Interviewer: The target is a PIN domain-containing protein from Thermoplasmatales: MEKKYLIDGASLIKIFLIKPDSAIDFIENSCIIESCYSEIGDLISNRCSMEEAEDEKARITSLGDDLIDILKSVEIVPVLWDDFKTMLNIAIYKKLNFKEVSYLWAAKENKLILITDSQRISKAAVELDITAKTVEDI

The starting design is an 82-residue minibinder: SKEEKKDKIVRFLMKQYLKAVEKEAEDEELSEDEQLEIVLSALFDLASNKALDPKERKLVQKFIRRLLKELKKRLKKKKKKK

Predicted complex (target, then binder):
């Protein structure tokens, strides 16, 4: 069965915090884009390097390892360079960065419901006829 | 059950912590990566000794660990079926 949702990184993490009972079922029915992986990896690395206490470092590292394992198990929707011109036009016209456009374009091309709490992304989604919902909506 | 009531308390604490952190950020124009940093930082704070008093933090840490373990188990099963 095909996945129903494309979820941005912030919403993926946020669902654990505000809807943990439904998080597992929802994430099983969701996709991410590849840049989500590198973004979370950078943030884990930065947080670990900021911790001076060894027990806190260990806790953050362990949580980071769990998050990476989860991300490895989530389906990745590719963002293809074949669509670069269209994506660039959207980025310029909507004044979004390429990551934000990648979520929009991946959702549109794959007919996925985009899950985002980003006002920047959801406003553009309405204008591009992409169905977007917030974490609270699900 | 007593365990179910503890889980409700933990869910409430996590939701309220995130609301407080997001309200402090105050910027509706945050990019996706800025929003991710805020939310992920909140998750790390809740899993660490920084966010809550000692009793609450142990409950929250245990809940988060259990949730992530179950999710890993279920996603691993689904991937295996492919």

Where do they meet?

Designer: On a mostly helical face of the target. The binder's second helix lays Leu36, Leu40, Leu43 and Phe44 along a hydrophobic surface that includes target Ile13, Leu43, Ile60 and Leu63. Its first helix covers target Leu17 and Pro20, and its third covers target Phe16, Ile24 and Ile70. Salt bridges line the edges. All the structures and outcomes here are computed, and none of these binders has been made or measured.

Interviewer: Each step alters the parent sequence, meaning the best binder so far. What happens with tyrosine in place of Glu28 and lysine in place of Phe44?

Designer: Binding is predicted to be severely impaired. Binder Glu28 has no steady partner, but Phe44 nestles against target Ile44, Arg47, Ile60 and Leu63. The variant has no reliable placement. A positive charge among those hydrocarbons, beside an arginine, is a plausible cause.

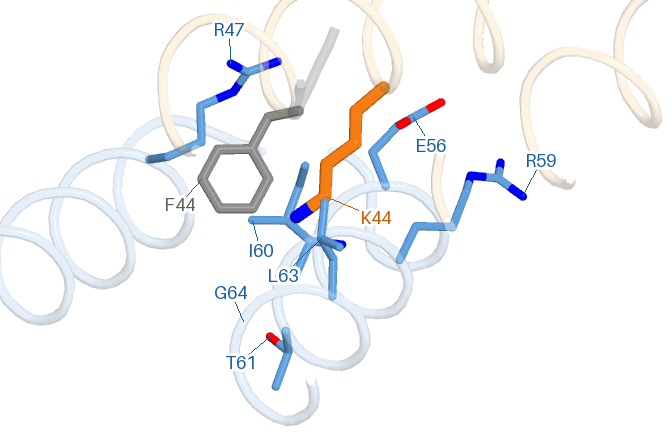
Lysine (orange) in place of Phe44 (gray), overlaid on the parent pose, with target residues including Arg47, Ile60 and Leu63 in blue. These views use one predicted model apiece and draw its polar contacts as dashes; the text goes by what most predictions agree on, which may be fewer bonds.

Interviewer: Isoleucine in place of Leu43, with proline in place of Lys50?

Designer: That pair is predicted to impair binding greatly. Binder Leu43 fits among target Ile13, Leu17, Leu63 and Leu67, while Lys50 pairs with target Glu51. No trustworthy pose emerges, but isoleucine's branch near the backbone may fit poorly, and proline removes a charge while constraining the loop.

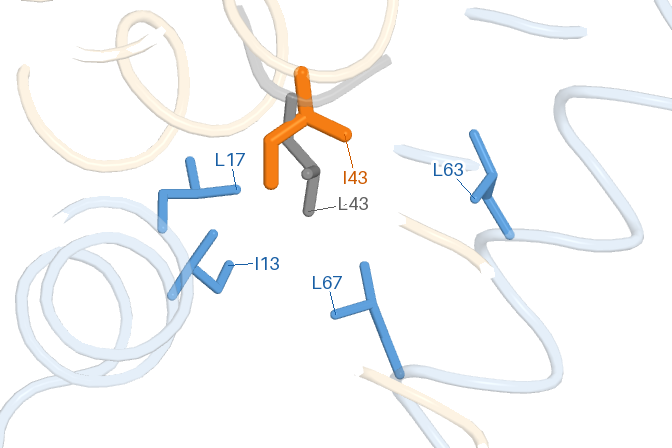
Isoleucine in place of Leu43, near target Ile13, Leu17, Leu63 and Leu67.

Interviewer: What about aspartate in place of Glu32 and glutamine in place of Asn49?

Designer: Predicted binding is much impaired. Binder Glu32 hydrogen-bonds to the backbone of target Gly9, and Asn49 to target Glu56. Changing side-chain length could misalign either bond, though the new arrangement is too uncertain to tell.

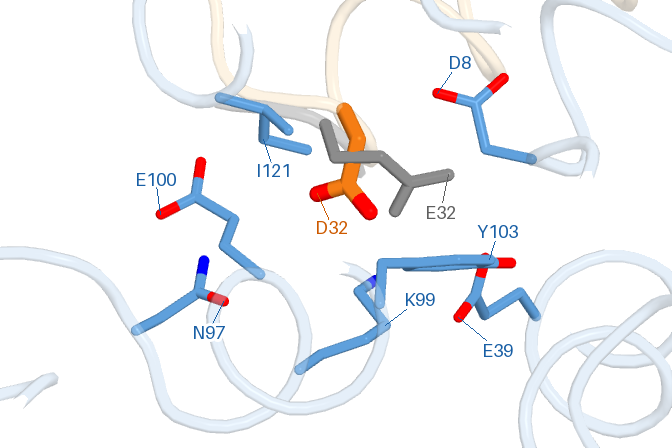
Aspartate in place of Glu32, near target Asp8, Glu100 and Tyr103.

Interviewer: And glutamine in place of Asn49 with glutamate in place of Lys50?

Designer: Again a large impairment is predicted, with no dependable pose. The binder loop now offers an acid to target Glu51, its former salt-bridge partner, so repulsion is plausible. The glutamine, shared with the previous step, could also contribute.

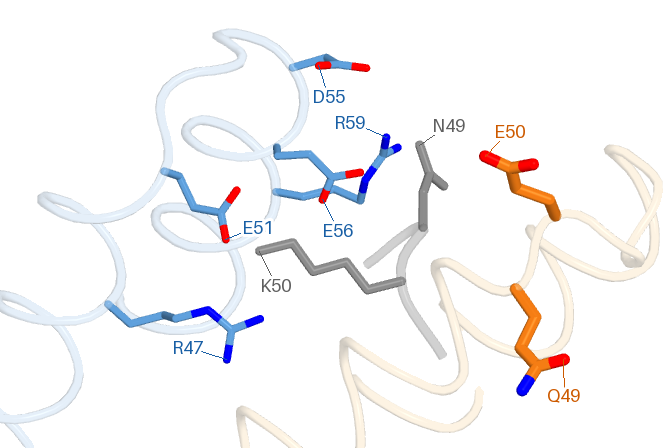
Glutamine in place of Asn49 and glutamate in place of Lys50, overlaid on the parent pose near target Glu51 and Glu56.

Interviewer: Glutamate in place of Met14, plus tyrosine in place of Leu43?

Designer: These are predicted to impair binding badly. Both original residues touch target Leu17, and binder Met14 also covers target Pro20. The variant's position is unresolved, but this nonpolar patch probably accommodates a charge or a bulky ring poorly.

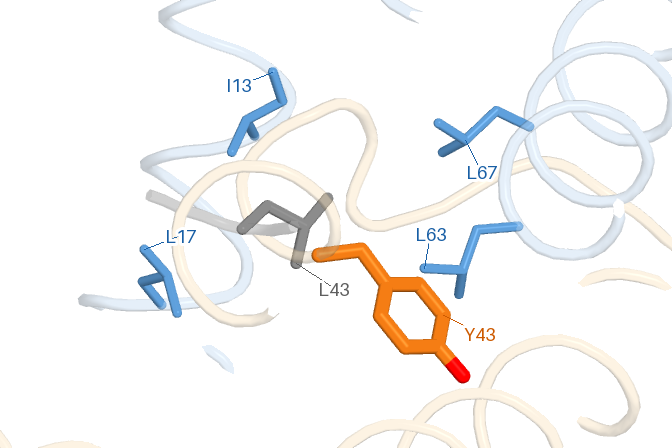
Tyrosine in place of Leu43, near target Ile13, Leu17, Leu63 and Leu67.

Interviewer: How do arginine in place of Leu18 and lysine in place of Glu22 fare?

Designer: They sharply impair modelled binding and leave the pose in doubt. Binder Leu18 rests against target Lys14 and Leu17, and binder Glu22 forms a salt bridge with that lysine. Positive charges here would likely turn attraction into repulsion.

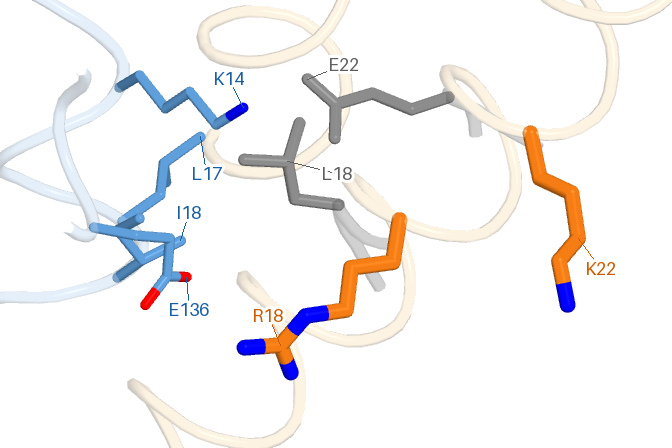
Arginine in place of Leu18 and lysine in place of Glu22, overlaid on the parent pose near target Lys14 and Leu17.

Interviewer: Asparagine in place of Glu22, with glutamate in place of Gln35?

Designer: The prediction is heavily impaired binding, without a settled complex. Neutral asparagine cannot keep the salt bridge to target Lys14, and binder position 35, beside target Ala10, becomes acidic near target Asp117. Either could be costly.

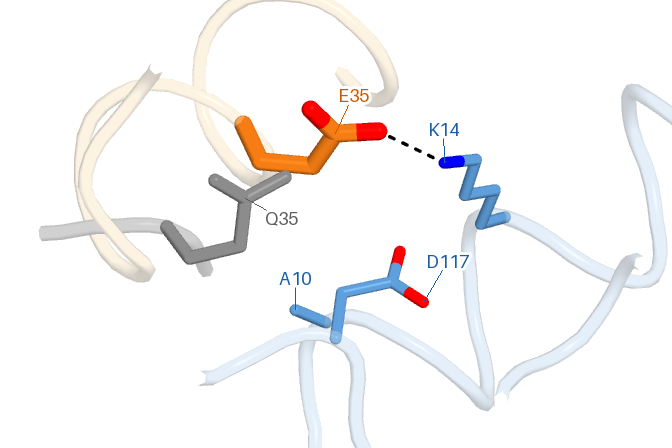
Glutamate in place of Gln35, near target Ala10, Lys14 and Asp117.

Interviewer: What of isoleucine in place of Leu30 and glutamine in place of Leu36?

Designer: This step is predicted to impair binding. Binder Leu30 only grazes the target, whereas Leu36 sits against target Gly9, Ala10, Ile40 and Leu43. A polar amide there seems the likelier problem, although the variant cannot be placed reliably.

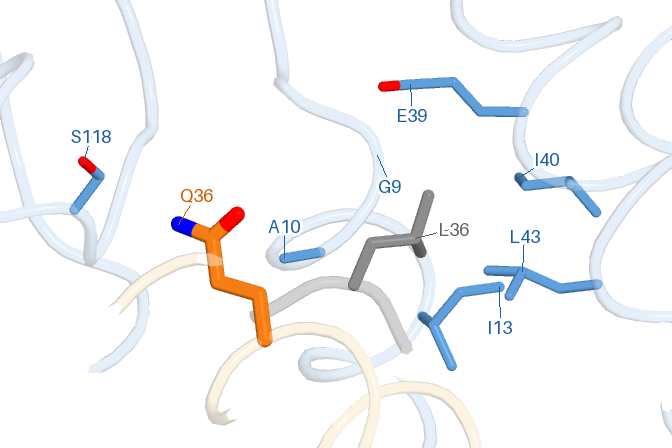
Glutamine in place of Leu36, overlaid on the parent pose near target Ala10, Ile40 and Leu43.

Interviewer: Valine in place of Leu71, on its own?

Designer: That is predicted to improve binding, and it enters the parent sequence. Valine keeps contact with target Phe16, Ile24 and Ile70 but gives up Ile27. Binder Leu68 now reaches target Leu63 and Leu67, and binder Lys15 pairs with target Glu136, while binder Gln35 and Lys72 lose some packing. The smaller side chain may let the third helix settle differently.

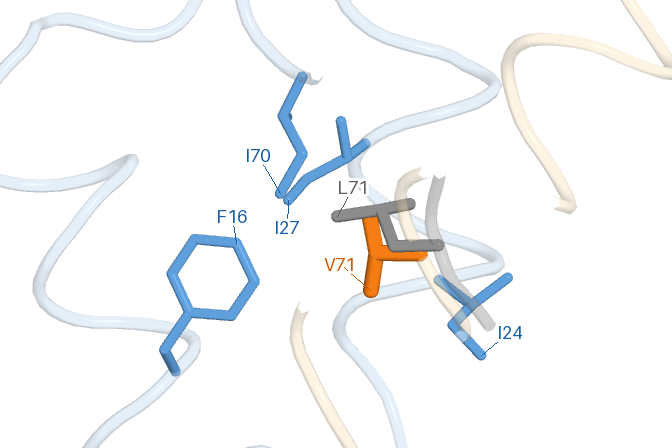
Valine in place of Leu71, near target Phe16, Ile24, Ile27 and Ile70.

Interviewer: And glutamine in place of Asp45?

Designer: This substitution alone is predicted to impair binding severely. Binder Asp45 forms a salt bridge with target Arg47, which a neutral amide cannot reproduce. No credible pose remains, suggesting that the charge pair anchors the second helix.

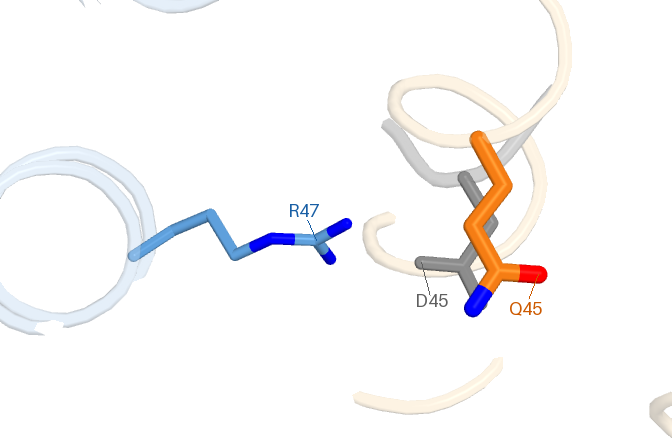
Glutamine in place of Asp45, near target Arg47.

Interviewer: Leucine in place of Lys72, together with tyrosine in place of Leu75?

Designer: Expected binding is greatly impaired, and the geometry becomes unclear. Leucine forfeits the salt bridges to target Asp66 and Asp69. Tyrosine may also crowd the spot that binder Leu75 fills among target Ile27, Glu28, Ile70 and Ser73.

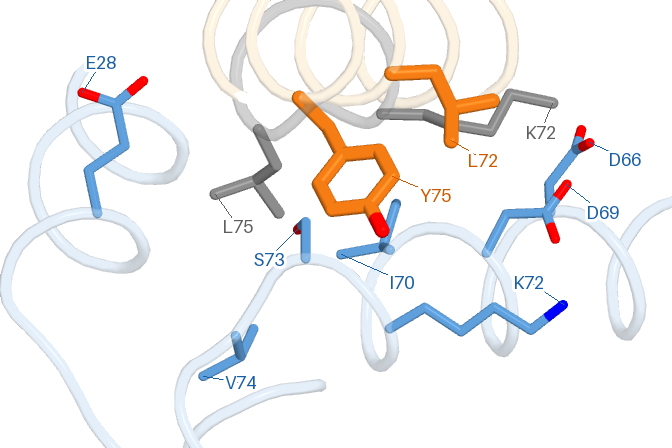
Leucine in place of Lys72 and tyrosine in place of Leu75, near target Asp66, Asp69 and Ile70.

Interviewer: What does tyrosine in place of Phe44 do?

Designer: It is predicted to impair binding. The ring keeps the same neighbours and even adds hydrogen bonds to the backbone of target Ile60 and Gly64, so the contacts alone do not explain it. Perhaps stripping water from the hydroxyl costs more than those bonds return.

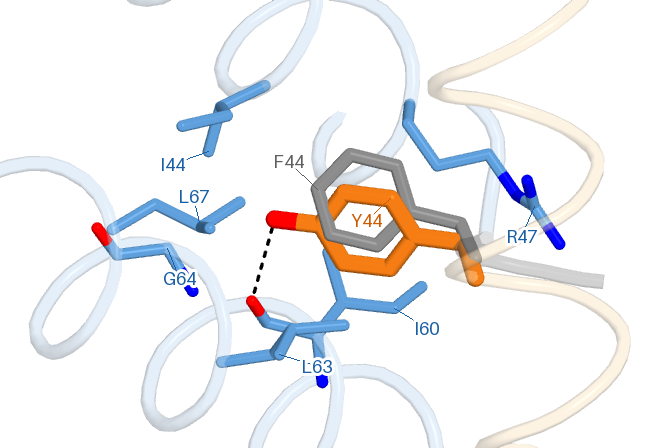
Tyrosine in place of Phe44, near target Ile44, Ile60, Leu63 and Gly64.

Interviewer: Valine in place of Glu32, with arginine in place of Lys78?

Designer: Predicted binding is essentially unchanged, so the parent sequence stays. Valine loses the hydrogen bond to target Gly9 but still touches target Tyr103 and Ile121, and it removes a like charge near target Asp8 and Glu39. Arginine leans on target Glu28. Gains and losses may cancel.

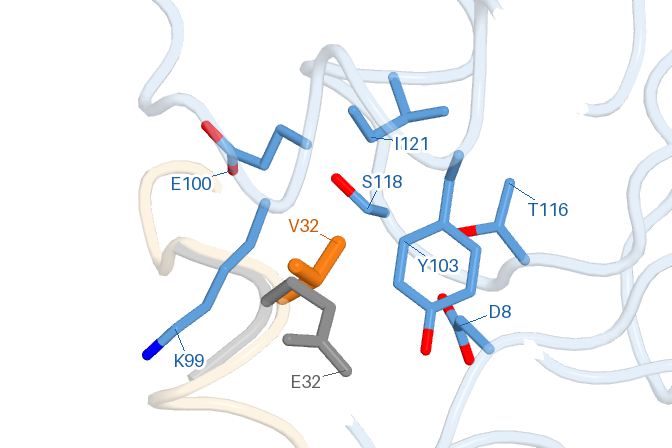
Valine in place of Glu32, near target Asp8, Tyr103 and Ile121.

Interviewer: What comes of glutamine in place of Arg11, glycine in place of Ser41, leucine in place of Ala42 and lysine in place of Gln61?

Designer: The combination is predicted to impair binding drastically, and its pose is uncertain. Binder Arg11 covers target Pro20 and forms a salt bridge with target Asp21, while the other three residues scarcely reach the target. Losing that charge may matter, but glycine could also loosen the second helix, and leucine could crowd target Leu17.

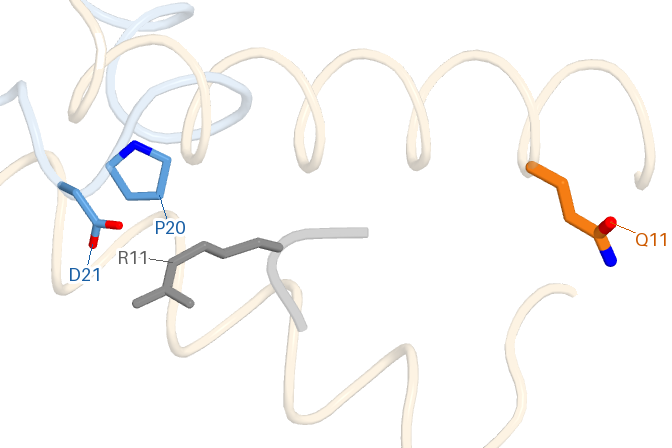
Glutamine in place of Arg11, overlaid on the parent pose near target Pro20 and Asp21.

Interviewer: How about aspartate in place of Leu30 and glutamate in place of Ser48?

Designer: Together they impair computed binding. Both positions make little contact in the parent sequence. Binder Asp30 gains a backbone hydrogen bond to target Ser118, and binder Glu48 pairs with target Arg47 but lies near target Glu56. That repulsion, or losses elsewhere such as the salt bridge to target Glu136, may outweigh the gains.

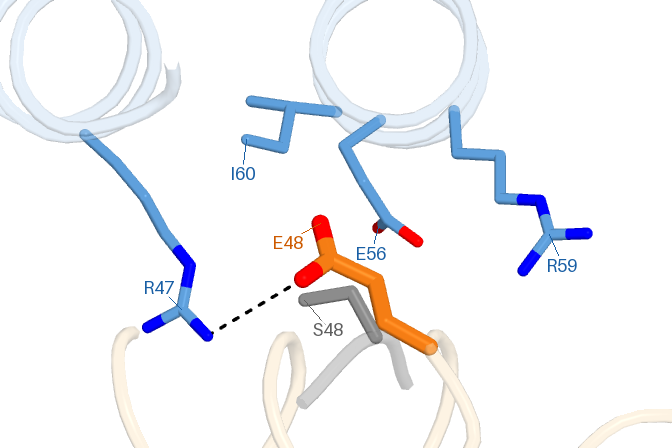
Glutamate in place of Ser48, near target Arg47, Glu56 and Ile60.

Interviewer: And asparagine in place of Ser41, with threonine in place of Ser48?

Designer: Binding is predicted to improve, and both join the parent sequence. Where the serines only brush the target, binder Asn41 hydrogen-bonds to target Arg47, and binder Thr48 rests against target Glu56 and Ile60. Slightly larger neutral side chains seem to close gaps without adding repulsion, though either could supply the gain.

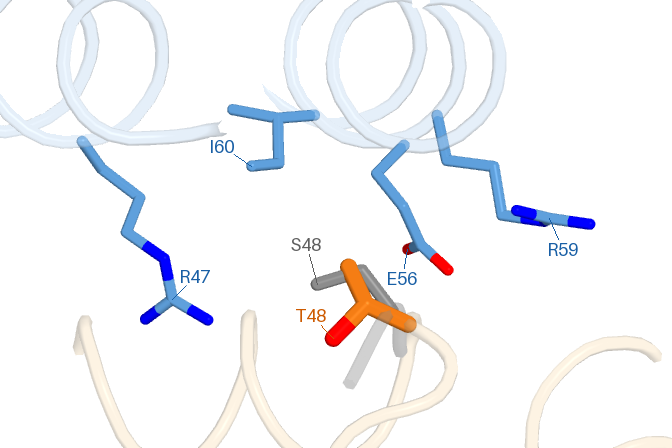
Threonine in place of Ser48, near target Arg47, Glu56 and Ile60.

Interviewer: Arginine in place of Gln35, plus lysine in place of Arg74?

Designer: This pair is predicted to improve binding and is carried forward. Binder position 35 shifts its contact from target Ser118 to Asp117, where a positive charge may be welcome, although no salt bridge appears. Binder Lys74 still touches target Ile24 but loses the arginine's salt bridges to target Asp25 and Glu28, so the contacts explain the result only partly.

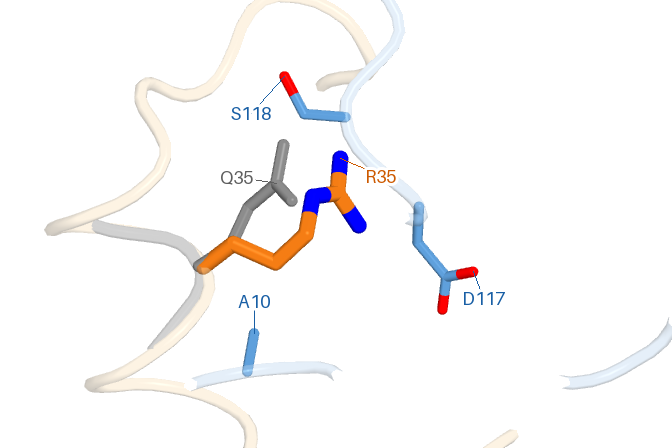
Arginine in place of Gln35, near target Ala10, Asp117 and Ser118.

Interviewer: What about lysine in place of Arg11, arginine in place of Lys15, isoleucine in place of Phe44 and tyrosine in place of Phe63?

Designer: Modelled binding improves, and all four enter the parent sequence. Binder Lys11 keeps the salt bridge to target Asp21, and binder Tyr63 stays against target Pro20. Binder Arg15 adds a hydrogen bond to the backbone of target Ile18 and a salt bridge to target Glu136. Isoleucine touches the same target residues as the ring it replaces and, unlike lysine or tyrosine, is wholly nonpolar. The arginine's new bonds may help, but no substitution can be credited alone.

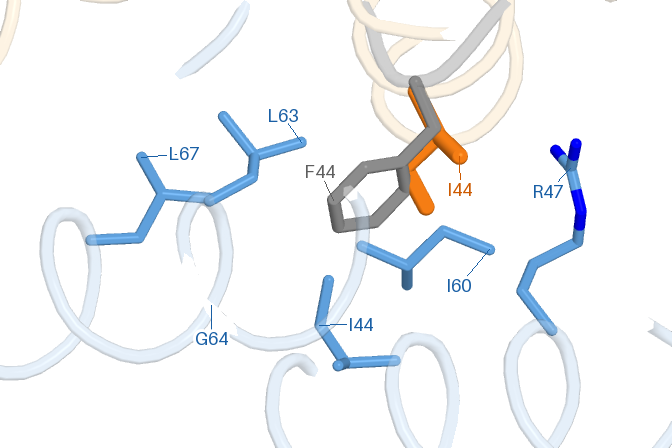
Isoleucine in place of Phe44, near target Ile44, Arg47, Ile60 and Leu63.

Interviewer: And aspartate in place of Lys76?

Designer: Predicted binding holds about level, so the substitution is not kept. Aspartate hydrogen-bonds to target Ser73, which the lysine hardly contacts. Losses elsewhere, including salt bridges to target Lys99 and Asp66, may offset that bond.

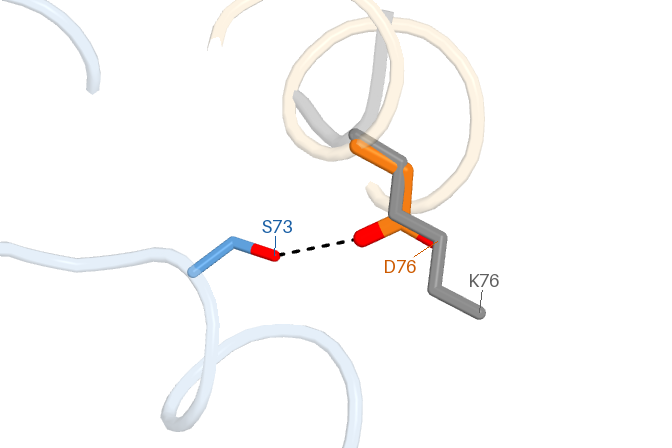
Aspartate in place of Lys76, near target Ser73.

Interviewer: Which design comes out best overall?

Designer: The one carrying Lys11, Arg15, Arg35, Asn41, Ile44, Thr48, Tyr63, Val71 and Lys74. It is predicted to bind far better than the starting design, and its interface is modelled with confidence. Its sequence is: SKEEKKDKIVKFLMRQYLKAVEKEAEDEELSEDERLEIVLNALIDLATNKALDPKERKLVQKYIRRLLKEVKKKLKKKKKKK

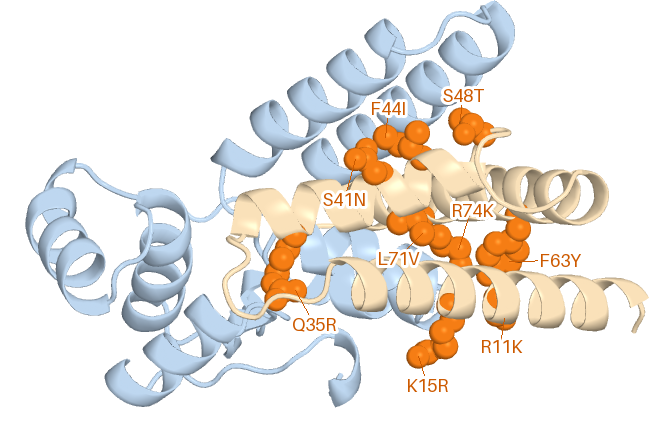
The whole final complex, with the target in pale blue, the binder in pale orange and the side chains that differ from the start as orange spheres.

Interviewer: So what does this target want from a binder?

Designer: The predictions favor a closely fitted nonpolar core. On the binder, that means leucines at 36, 40 and 43, isoleucine or phenylalanine at 44, Met14 and Leu18 on the first helix, and valine rather than leucine at 71, flanked by Leu68 and Leu75.

Around that core they favor complementary charges. The clearest case is binder Asp45 facing target Arg47. Combined substitutions also point to an acid at binder position 22 for target Lys14, and to bases at binder positions 11, 15, 50 and 72 for target Asp21, Glu136, Glu51 and the Asp66 and Asp69 pair. Modest neutral polar side chains appear to suit binder positions 41 and 48.

The predictions argue against putting charges or polar groups into the core, reshaping binder Leu43, and neutralizing or reversing the charges in those salt bridges.